Researcher: Which surface does this antibody Fv cover on its target, a winged helix-turn-helix domain-containing protein from Deinococcus malanensis?

Target: MPVPTYDELLEPTVHALQDLGGQATNTEIEQRVIERLSLSEDVVREPHGTTGQTSLAYRLAWARTYLKTSGYLQRVSTGVWQLTPEGLQATTVDPAQVKQMVRN

Starting design: VH: QVQLQQSGAELMKPGASVKISCKATGYTFTDYYMEWVKQRPGHGLEWIGEIEPYDGYIHYNEKFKGKATFTADKSSNTAYMQLSSLTSEDSAVYYCARFDFEDLTAIDYWGQGTSVTVSS VL: DIKMTQSPSSMYASLGERVTITCKASQDVERFLNWFQQKPGKSPKTLIYRSKKLKDGVPSRFSGSGSGQDYSLTISSLEYEDMGIYYCLQVFPRPMTFGSGTKLEIK

In silico complex, binder last:
């Protein structure tokens, strides 16, 4: 199973934050997404680029940026995210709609 | 206030190595990516790559793999770039720049630049 | 790699004129486009991020527009201090790539 794309991480990210009470750190979000999607050790450990960051962490960072831009998240402080009212109430997150909002 | 202070100009011989420093002040060093950029007259600006000091993430532009090596020292809030096997093509001004991934998604502050001149 | 085509390469304009500089990406960069100003002998200074957002401390006469592959930077009324070279930069995906620059001179 390949590392999820940032599109595939949009809805799980919102749901992870909902599970965590609406505010969480980058690390807490990542761990909860791993649990929700039952990601394997191989997927979780896959490196991004040459060193340091995993592909999952990199793609989650872009997923959060897209969700912020489209109004589901807001940044509280560096590495800490909070759902907006729209994010708190979302049951689904359509990647095509999110991308359209970011592009415009 | 954010400041990126780079080391001074270097005059180098072909085949040598040089290490450029970039000392960060006025912010939490480990919260941001550090970018490295090359500027030559007539060749514009080129992205060399980046380092994230918190966990050691590094991404080199393929054009600079084997030429540039990034390190960061969290205790001194300083990023480094080493250029190896210098040739005249490496003569340029080199910038460090802070990338704010989570808020601006942009380079928001630049160092003053370090001139490297390679002569025989 | 994404090619950034910037035009014009140089231009002359008078004080108070409206100036527009364009940047075309070889693919959709989803508005992750920055604009920088560099004055002679100085480091670049960020003006615009996310294609349209003005960085704090940048005069309101600067504005950005565009989406997809086509972006522009506008100076509504040119001032003497605006002389320099202007660059666009796309930051998604990596590698980041710069436009070739536009030299703006006041006559």
């Amino acid at each position: 199973m390949p590392v999820p794309t940032y599109d595939e991480l949009l809805e799980p990210t919102v749901h992870a934050l909902q599970d965590l009470g609406g505010q969480a750190t980058n690390t807490e979000i990542e761990q909860r997404v791993i649990e929700r999607l039952s990601l394997s050790e191989d997927v979780v450990r896959e490196p991004h680029g040459t060193t340091g960051q995993t592909s999952l962490a990199y793609r989650l960072a872009w997923a959060r940026t897209y969700l912020k831009t489209s109004g589901y998240l807001q940044r509280v402080s560096t590495g800490v995210w909070q759902l907006t009212p729209e994010g708190l109430q979302a049951t689904t997150v359509d990647p095509a709609q999110v991308k359209q909002m970011v592009r415009n | 206030q954010v400041q990126l202070q780079q080391s001074g100009a270097e005059l180098m011989k072909p085949g040598a190595s040089v290490k450029i420093s970039c000392k960060a002040t006025g912010y939490t060093f480990t919260d941001y990516y550090m970018e490295w950029v090359k500027q030559r007259p007539g060749h514009g600006l080129e992205w060399i790559g980046e380092i994230e000091p918190y966990d050691g993430y590094i991404h080199y532009n393929e054009k600079f793999k084997g030429k540039a090596t990034f390190t960061a020292d969290k205790s001194s809030n300083t990023a480094y770039m080493q250029l190896s096997s210098l040739t005249s093509e490496d003569s340029a001004v080199y910038y460090c720049a802070r990338f704010d991934f989570e808020d601006l998604t942009a380079i928001d502050y630049w160092g003053q630049g370090t001139s490297v001149t390679v002569s025989s | 790699d994404i090619k950034m085509t910037q035009s014009p390469s140089s231009m002359y304009a008078s004080l108070g004129e409206r100036v527009t500089i364009t940047c075309k990406a070889s693919q959709d960069v989803e508005r992750f486009l920055n604009w920088f100003q560099q004055k002679p002998g100085k480091s670049p200074k960020t003006l615009i991020y996310r294609s349209k957002k003005l960085k704090d401390g940048v005069p309101s006469r600067f504005s950005g527009s565009g989406s997809g592959q086509d972006y522009s930077l506008t100076i509504s009324s040119l001032e003497y201090e605006d002389m320099g070279i202007y660059y666009c930069l796309q930051v998604f995906p990596r590698p980041m790539t710069f436009g070739s620059g536009t030299k703006l001179e006041i006559k």

Modeller: It covers a helical face around Trp62, a basic patch around Arg75, the loop from His48 to Gln53, and a helix end at Arg103. Binder residues carry VH or VL, the rest are the target's, and numbering runs sequentially along each chain. All structures and binding effects are predictions from modelled interfaces, not measurements.

Researcher: What do VH Asp103→Ser, VL Asp28→Arg and VL Phe92→Tyr do to the strength of the complex?

Modeller: They are predicted to weaken it. The aspartates form salt bridges with Arg75 and Arg103 respectively, and VL Phe92 rests against Trp62. The variant has no reliable pose, but losing charge pairs may hurt.

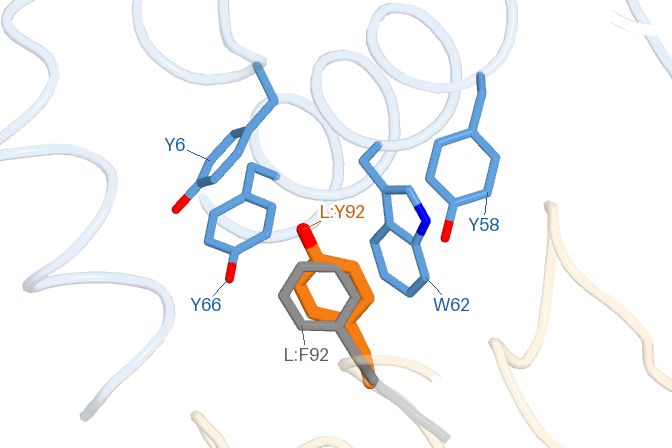
VL Phe92→Tyr near Trp62 and Tyr66, with the old side chain gray, the new orange and target residues blue. These views use one predicted model apiece and draw its polar contacts as dashes; the description keeps to bonds found in a majority of the models.

Researcher: How would you categorise VH Asp31→Glu, VH Tyr33→Leu, VL Asp28→Ser and VL Phe32→Leu?

Modeller: Affinity-reducing, by prediction. The new contacts are uncertain. Leucine cannot reproduce VH Tyr33's hydrogen bond to Gln53, and may cover Trp62 and Tyr66 less well than VL Phe32's ring.

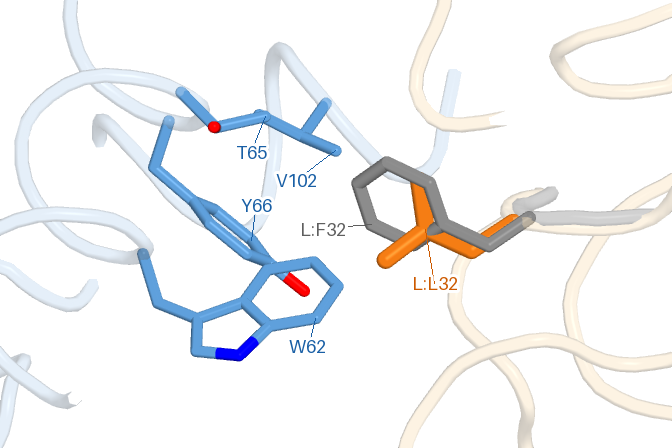
VL Phe32→Leu beside Trp62, Thr65, Tyr66 and Val102.

Researcher: Do VH Phe101→Glu, VH Glu102→Phe, VH Asp103→Pro and VL Glu30→Arg bring a gain in affinity?

Modeller: No, computed affinity falls. No dependable pose emerges, but phenylalanine cannot keep VH Glu102's side-chain hydrogen bonds to Asn26 and Gly79, and reversing VL Glu30's charge probably repels its partner, Arg103.

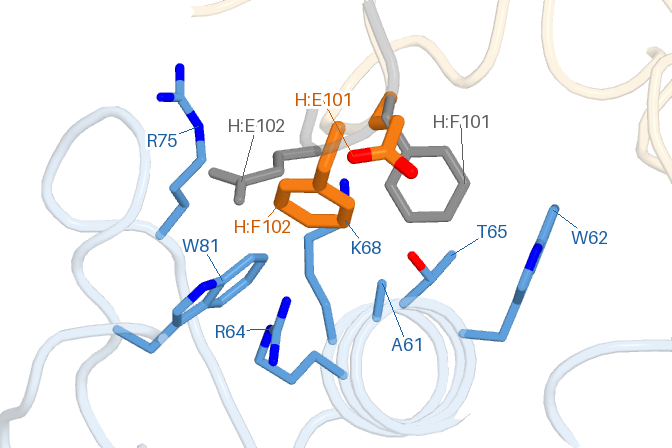
VH Glu102→Phe and Phe101→Glu laid onto the earlier pose, near Trp62, Arg75 and Trp81.

Researcher: Do VH Gly56→Ala, VH Tyr57→Trp, VH Phe101→Trp and VL Phe92→Met strengthen binding?

Modeller: No, modelled binding gets weaker. Originally, VH Gly56 and Tyr57 meet the His48 loop, and both phenylalanines touch Trp62. Bulkier residues may fit poorly, though the variant cannot be placed reliably.

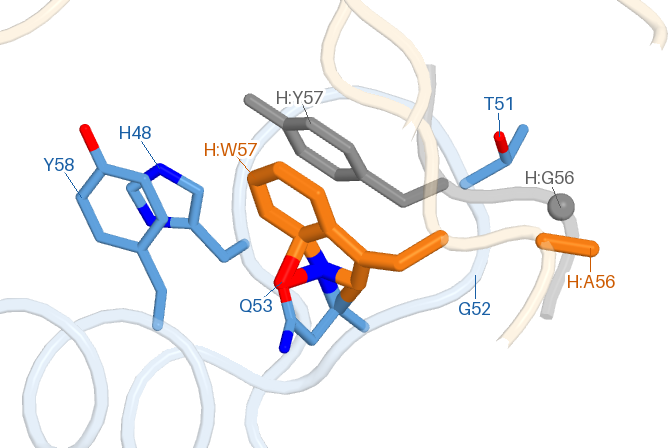
VH Tyr57→Trp and Gly56→Ala near His48, Thr51 and Gln53.

Researcher: What do VH Met34→Ile, VH Tyr57→Phe, VH Glu102→Asp and VL Arg31→Lys do to the complex?

Modeller: They weaken it in the prediction. These conservative edits alter residues touching Gln53, Trp81 and Arg103, but without a trustworthy pose the cause stays unclear.

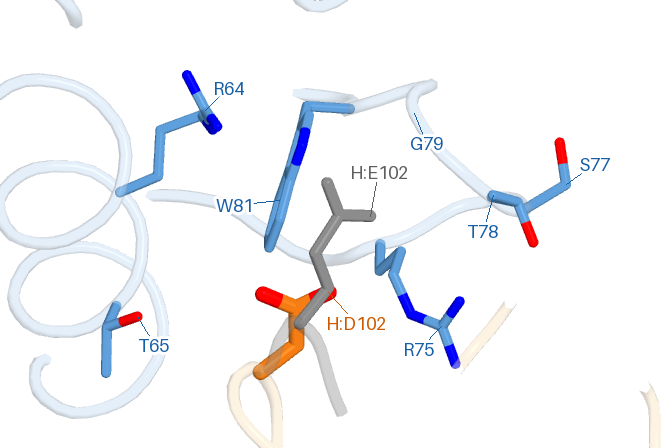
VH Glu102→Asp near Arg64, Arg75 and Trp81.

Researcher: Categorise VH Asp31→Leu, VH Ile58→Phe, VL Arg31→Asn and VL Phe92→Leu.

Modeller: Affinity-reducing, as modelled. The new geometry is unresolved. Shortening VL Arg31 may cost contact with Arg103 and Asn104, while VL Phe92 gives up its ring beside Trp62.

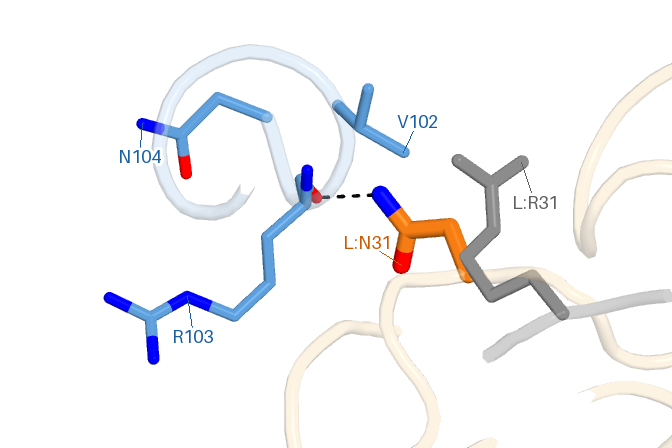
VL Arg31→Asn beside Val102, Arg103 and Asn104.

Researcher: Is VH His59→Tyr a gain-of-affinity edit?

Modeller: Yes, predicted affinity improves, making this the incumbent, our best so far. Histidine only grazes His48 and Thr50, whereas tyrosine lies against His48 and Gly49. VH Ile58 gains a backbone hydrogen bond with Thr50, which VH Tyr60 now touches too. The larger ring seems to seat the two loops together.

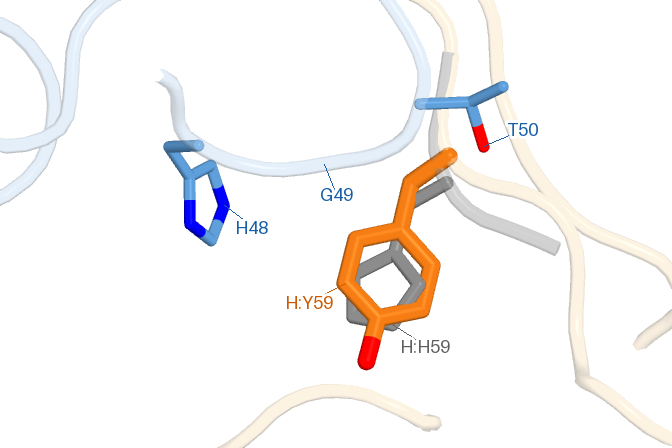
VH His59→Tyr beside His48, Gly49 and Thr50.

Researcher: Does VH Tyr57→Phe strengthen binding?

Modeller: No, binding is expected to weaken. The tyrosine sits against His48 and Gln53. Only its hydroxyl is removed, suggesting that group helps in this setting, although phenylalanine's placement is uncertain.

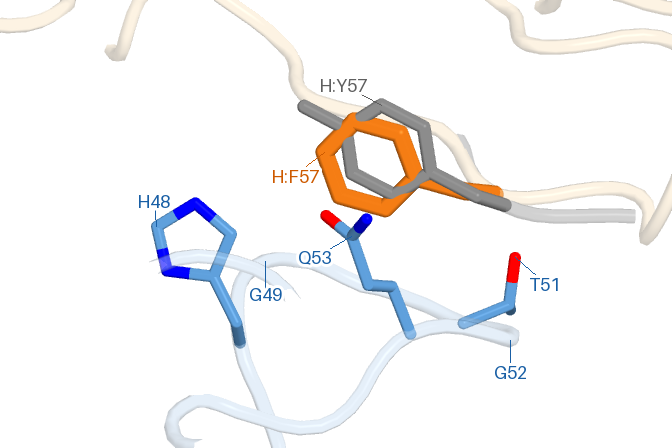
VH Tyr57→Phe near His48 and Gln53.

Researcher: What do VH Asp55→Tyr, VH Tyr57→Phe, VH Ile58→Leu and VH Phe101→Met do to binding strength?

Modeller: Nothing notable is predicted, so the incumbent stays. VH Met101 keeps contact with Ala61 and Trp62, and VH Phe57 meets Gly52 and Gln53, but backbone bonds to Thr50 and Thr51 disappear. The contacts don't explain why this trial breaks even.

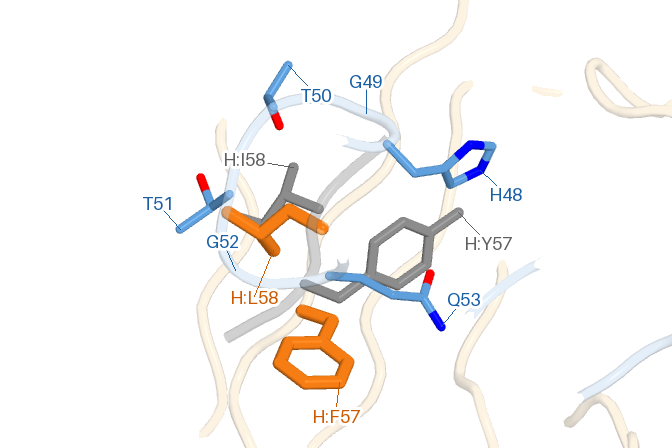
VH Tyr57→Phe and Ile58→Leu along the loop from His48 to Gln53.

Researcher: Which category fits VH Tyr33→Ile, VH Ile58→Leu, VL Arg50→Ile and VL Val91→Tyr?

Modeller: Strongly affinity-reducing, by prediction, with no settled pose. Isoleucines cannot replace the side-chain hydrogen bonds from VH Tyr33 to Gln53 and VL Arg50 to Val102, and VL Tyr91 might crowd Trp62. No single cause is isolated.

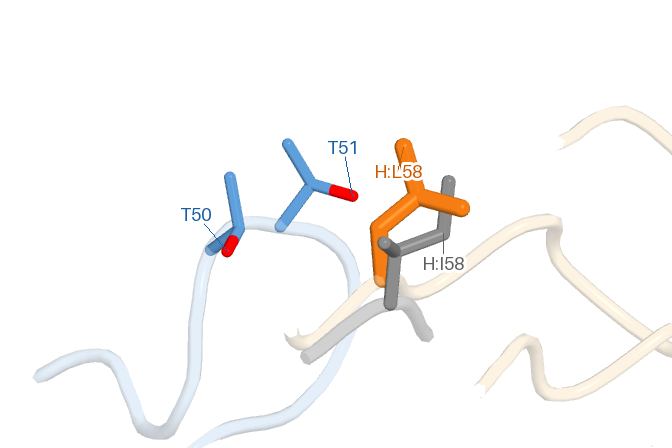
VH Ile58→Leu laid onto the earlier pose, beside Thr50 and Thr51.

Researcher: Do VH Glu102→Asp, VH Leu104→Tyr, VL Arg31→Met and VL Lys55→Glu bring an affinity gain?

Modeller: Yes, computed affinity improves, and all four join the incumbent. VH Asp102 trades glutamate's hydrogen bonds for a salt bridge with Arg75, which VH Asp31 also engages. VL Met31 keeps contact with Arg103 but loses the bond to Asn104, and VH Tyr33 releases Gln53. Neither VH Tyr104 nor VL Glu55 makes steady contact. Charge pairing may help, but VH Glu102→Asp also appears in an earlier losing combination, so context seems to matter.

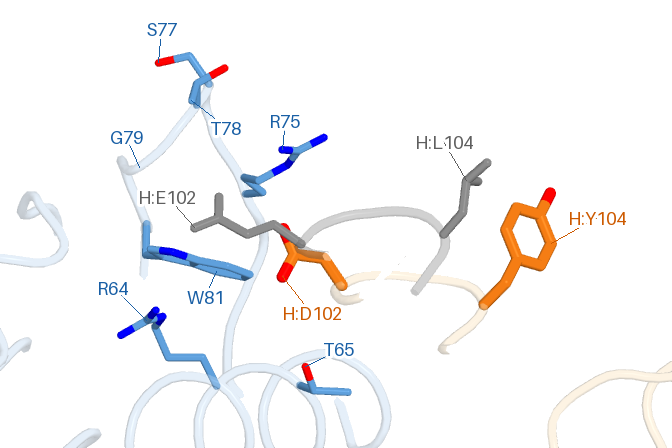
VH Glu102→Asp and Leu104→Tyr, shown with Thr65, Arg75 and Trp81.

Researcher: Do VH Asp55→Gly, VH Phe101→Ser and VL Arg50→Leu strengthen binding?

Modeller: Yes, greatly in the prediction, and all three are carried forward. VH Ser101 gives up phenylalanine's contacts with Ala61, Trp62 and Thr65, merely brushing Thr78. VL Leu50 loses a hydrogen bond to Thr69, and VH Gly55 skims Gly52. The gains lie elsewhere: VH Asp100 replaces VH Asp31 in pairing with Arg75, and VH Tyr33 regains Gln53. Perhaps less bulk lets CDR-H3 settle against the basic patch, though the edits cannot be separated.

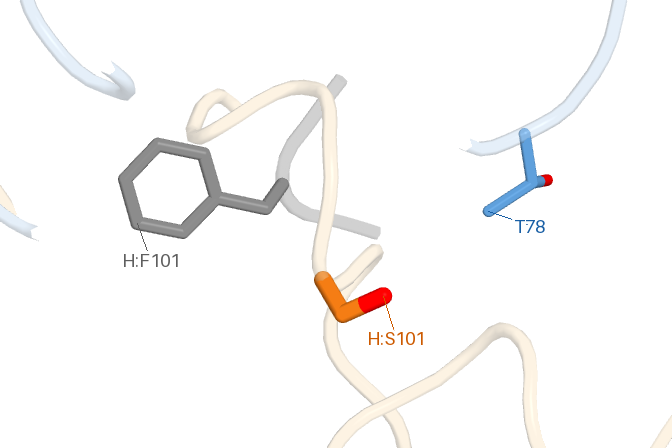
VH Phe101→Ser near Thr78, with the old binder laid onto the new pose.

Researcher: What do VH Gly56→Phe, VH Asp102→Gly and VL Arg94→Gly do to the complex?

Modeller: They sharply weaken it, as modelled. In the incumbent, VH Asp102 pairs with Arg64 and Arg75 and hydrogen-bonds to Asn26, Gly79 and Trp81, while the other two positions hardly reach the target. The variant's pose is uncertain, but glycine presumably forfeits that network.

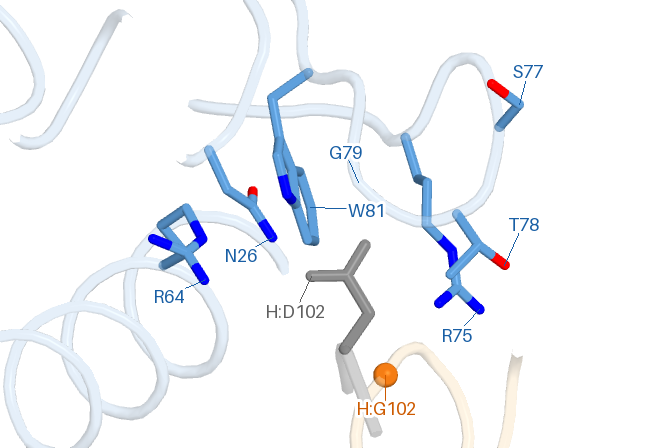
VH Asp102→Gly laid onto the earlier pose, among Asn26, Arg64, Arg75 and Trp81.

Researcher: Categorise VH Ile58→Pro, VH Asp102→Thr and VL Arg94→Ser.

Modeller: Strongly affinity-reducing in the prediction, without a credible pose. Threonine lacks the charge for Arg64 and Arg75, and proline, having no amide hydrogen, may disrupt backbone pairing with Thr50 and Thr51. This trial again removes VL Arg94, which could also contribute.

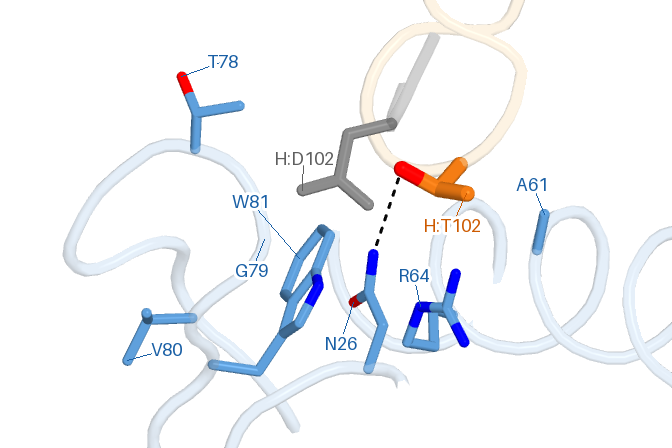
VH Asp102→Thr near Asn26, Arg64 and Trp81.

Researcher: Do VH Asp31→Ser, VH Tyr59→Gln and VL Phe92→Val bring a gain in affinity?

Modeller: No, expected affinity drops steeply. VH Asp31 hydrogen-bonds to Thr78, VH Tyr59 covers His48 and Gly49, and VL Phe92 nestles among Tyr6, Trp62 and Tyr66. The replacements cannot be located confidently, but losing both rings plausibly loosens the fit.

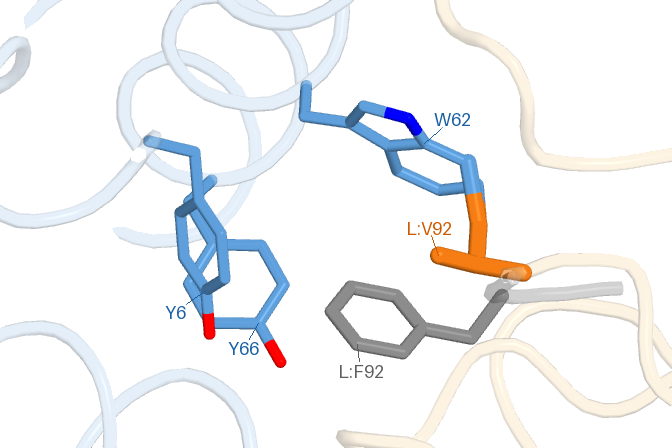
VL Phe92→Val beside Tyr6, Trp62 and Tyr66.

Researcher: Which design is best overall?

Modeller: The one combining VH Asp55→Gly, His59→Tyr, Phe101→Ser, Glu102→Asp and Leu104→Tyr with VL Arg31→Met, Arg50→Leu and Lys55→Glu. Its predicted binding is far better than the start's, and its interface is confidently modelled.

Final design: VH: QVQLQQSGAELMKPGASVKISCKATGYTFTDYYMEWVKQRPGHGLEWIGEIEPYGGYIYYNEKFKGKATFTADKSSNTAYMQLSSLTSEDSAVYYCARFDSDDYTAIDYWGQGTSVTVSS VL: DIKMTQSPSSMYASLGERVTITCKASQDVEMFLNWFQQKPGKSPKTLIYLSKKLEDGVPSRFSGSGSGQDYSLTISSLEYEDMGIYYCLQVFPRPMTFGSGTKLEIK

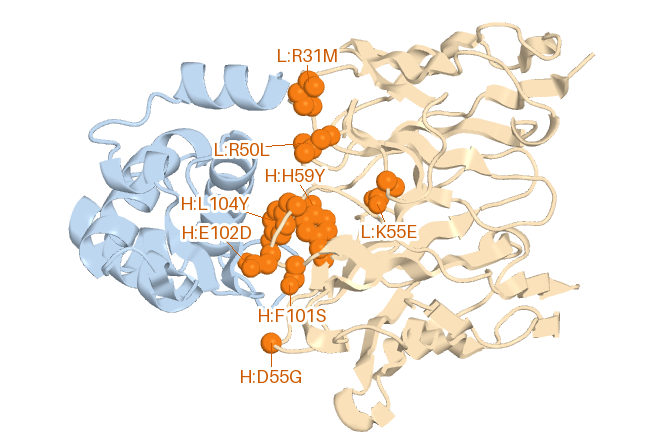
The final complex, with the target pale blue, the binder pale orange and changed side chains as orange spheres.

Researcher: What does this target want from a binder?

Modeller: The predictions favor acids facing the basic patch: VH Asp102 with Arg64 and Arg75, VH Asp100 with Arg75, and VH Asp103 with Lys68. They favor aromatic rings around Trp62, supplied by VL Phe32, VL Phe92 and, in the final pose, VH Tyr104, while VH position 101 can be small. Along the His48 loop they favor VH Tyr57 and Tyr59, the only choices tested singly, alongside backbone pairing through VH Ile58 and a hydrogen bond from VH Tyr33 to Gln53.

On the less direct evidence of combined edits, they disfavor uncharged residues at VH 102, proline at VH 58, added positive charge facing Arg103, and aliphatic replacements for VH Tyr33, VL Phe32 or VL Phe92.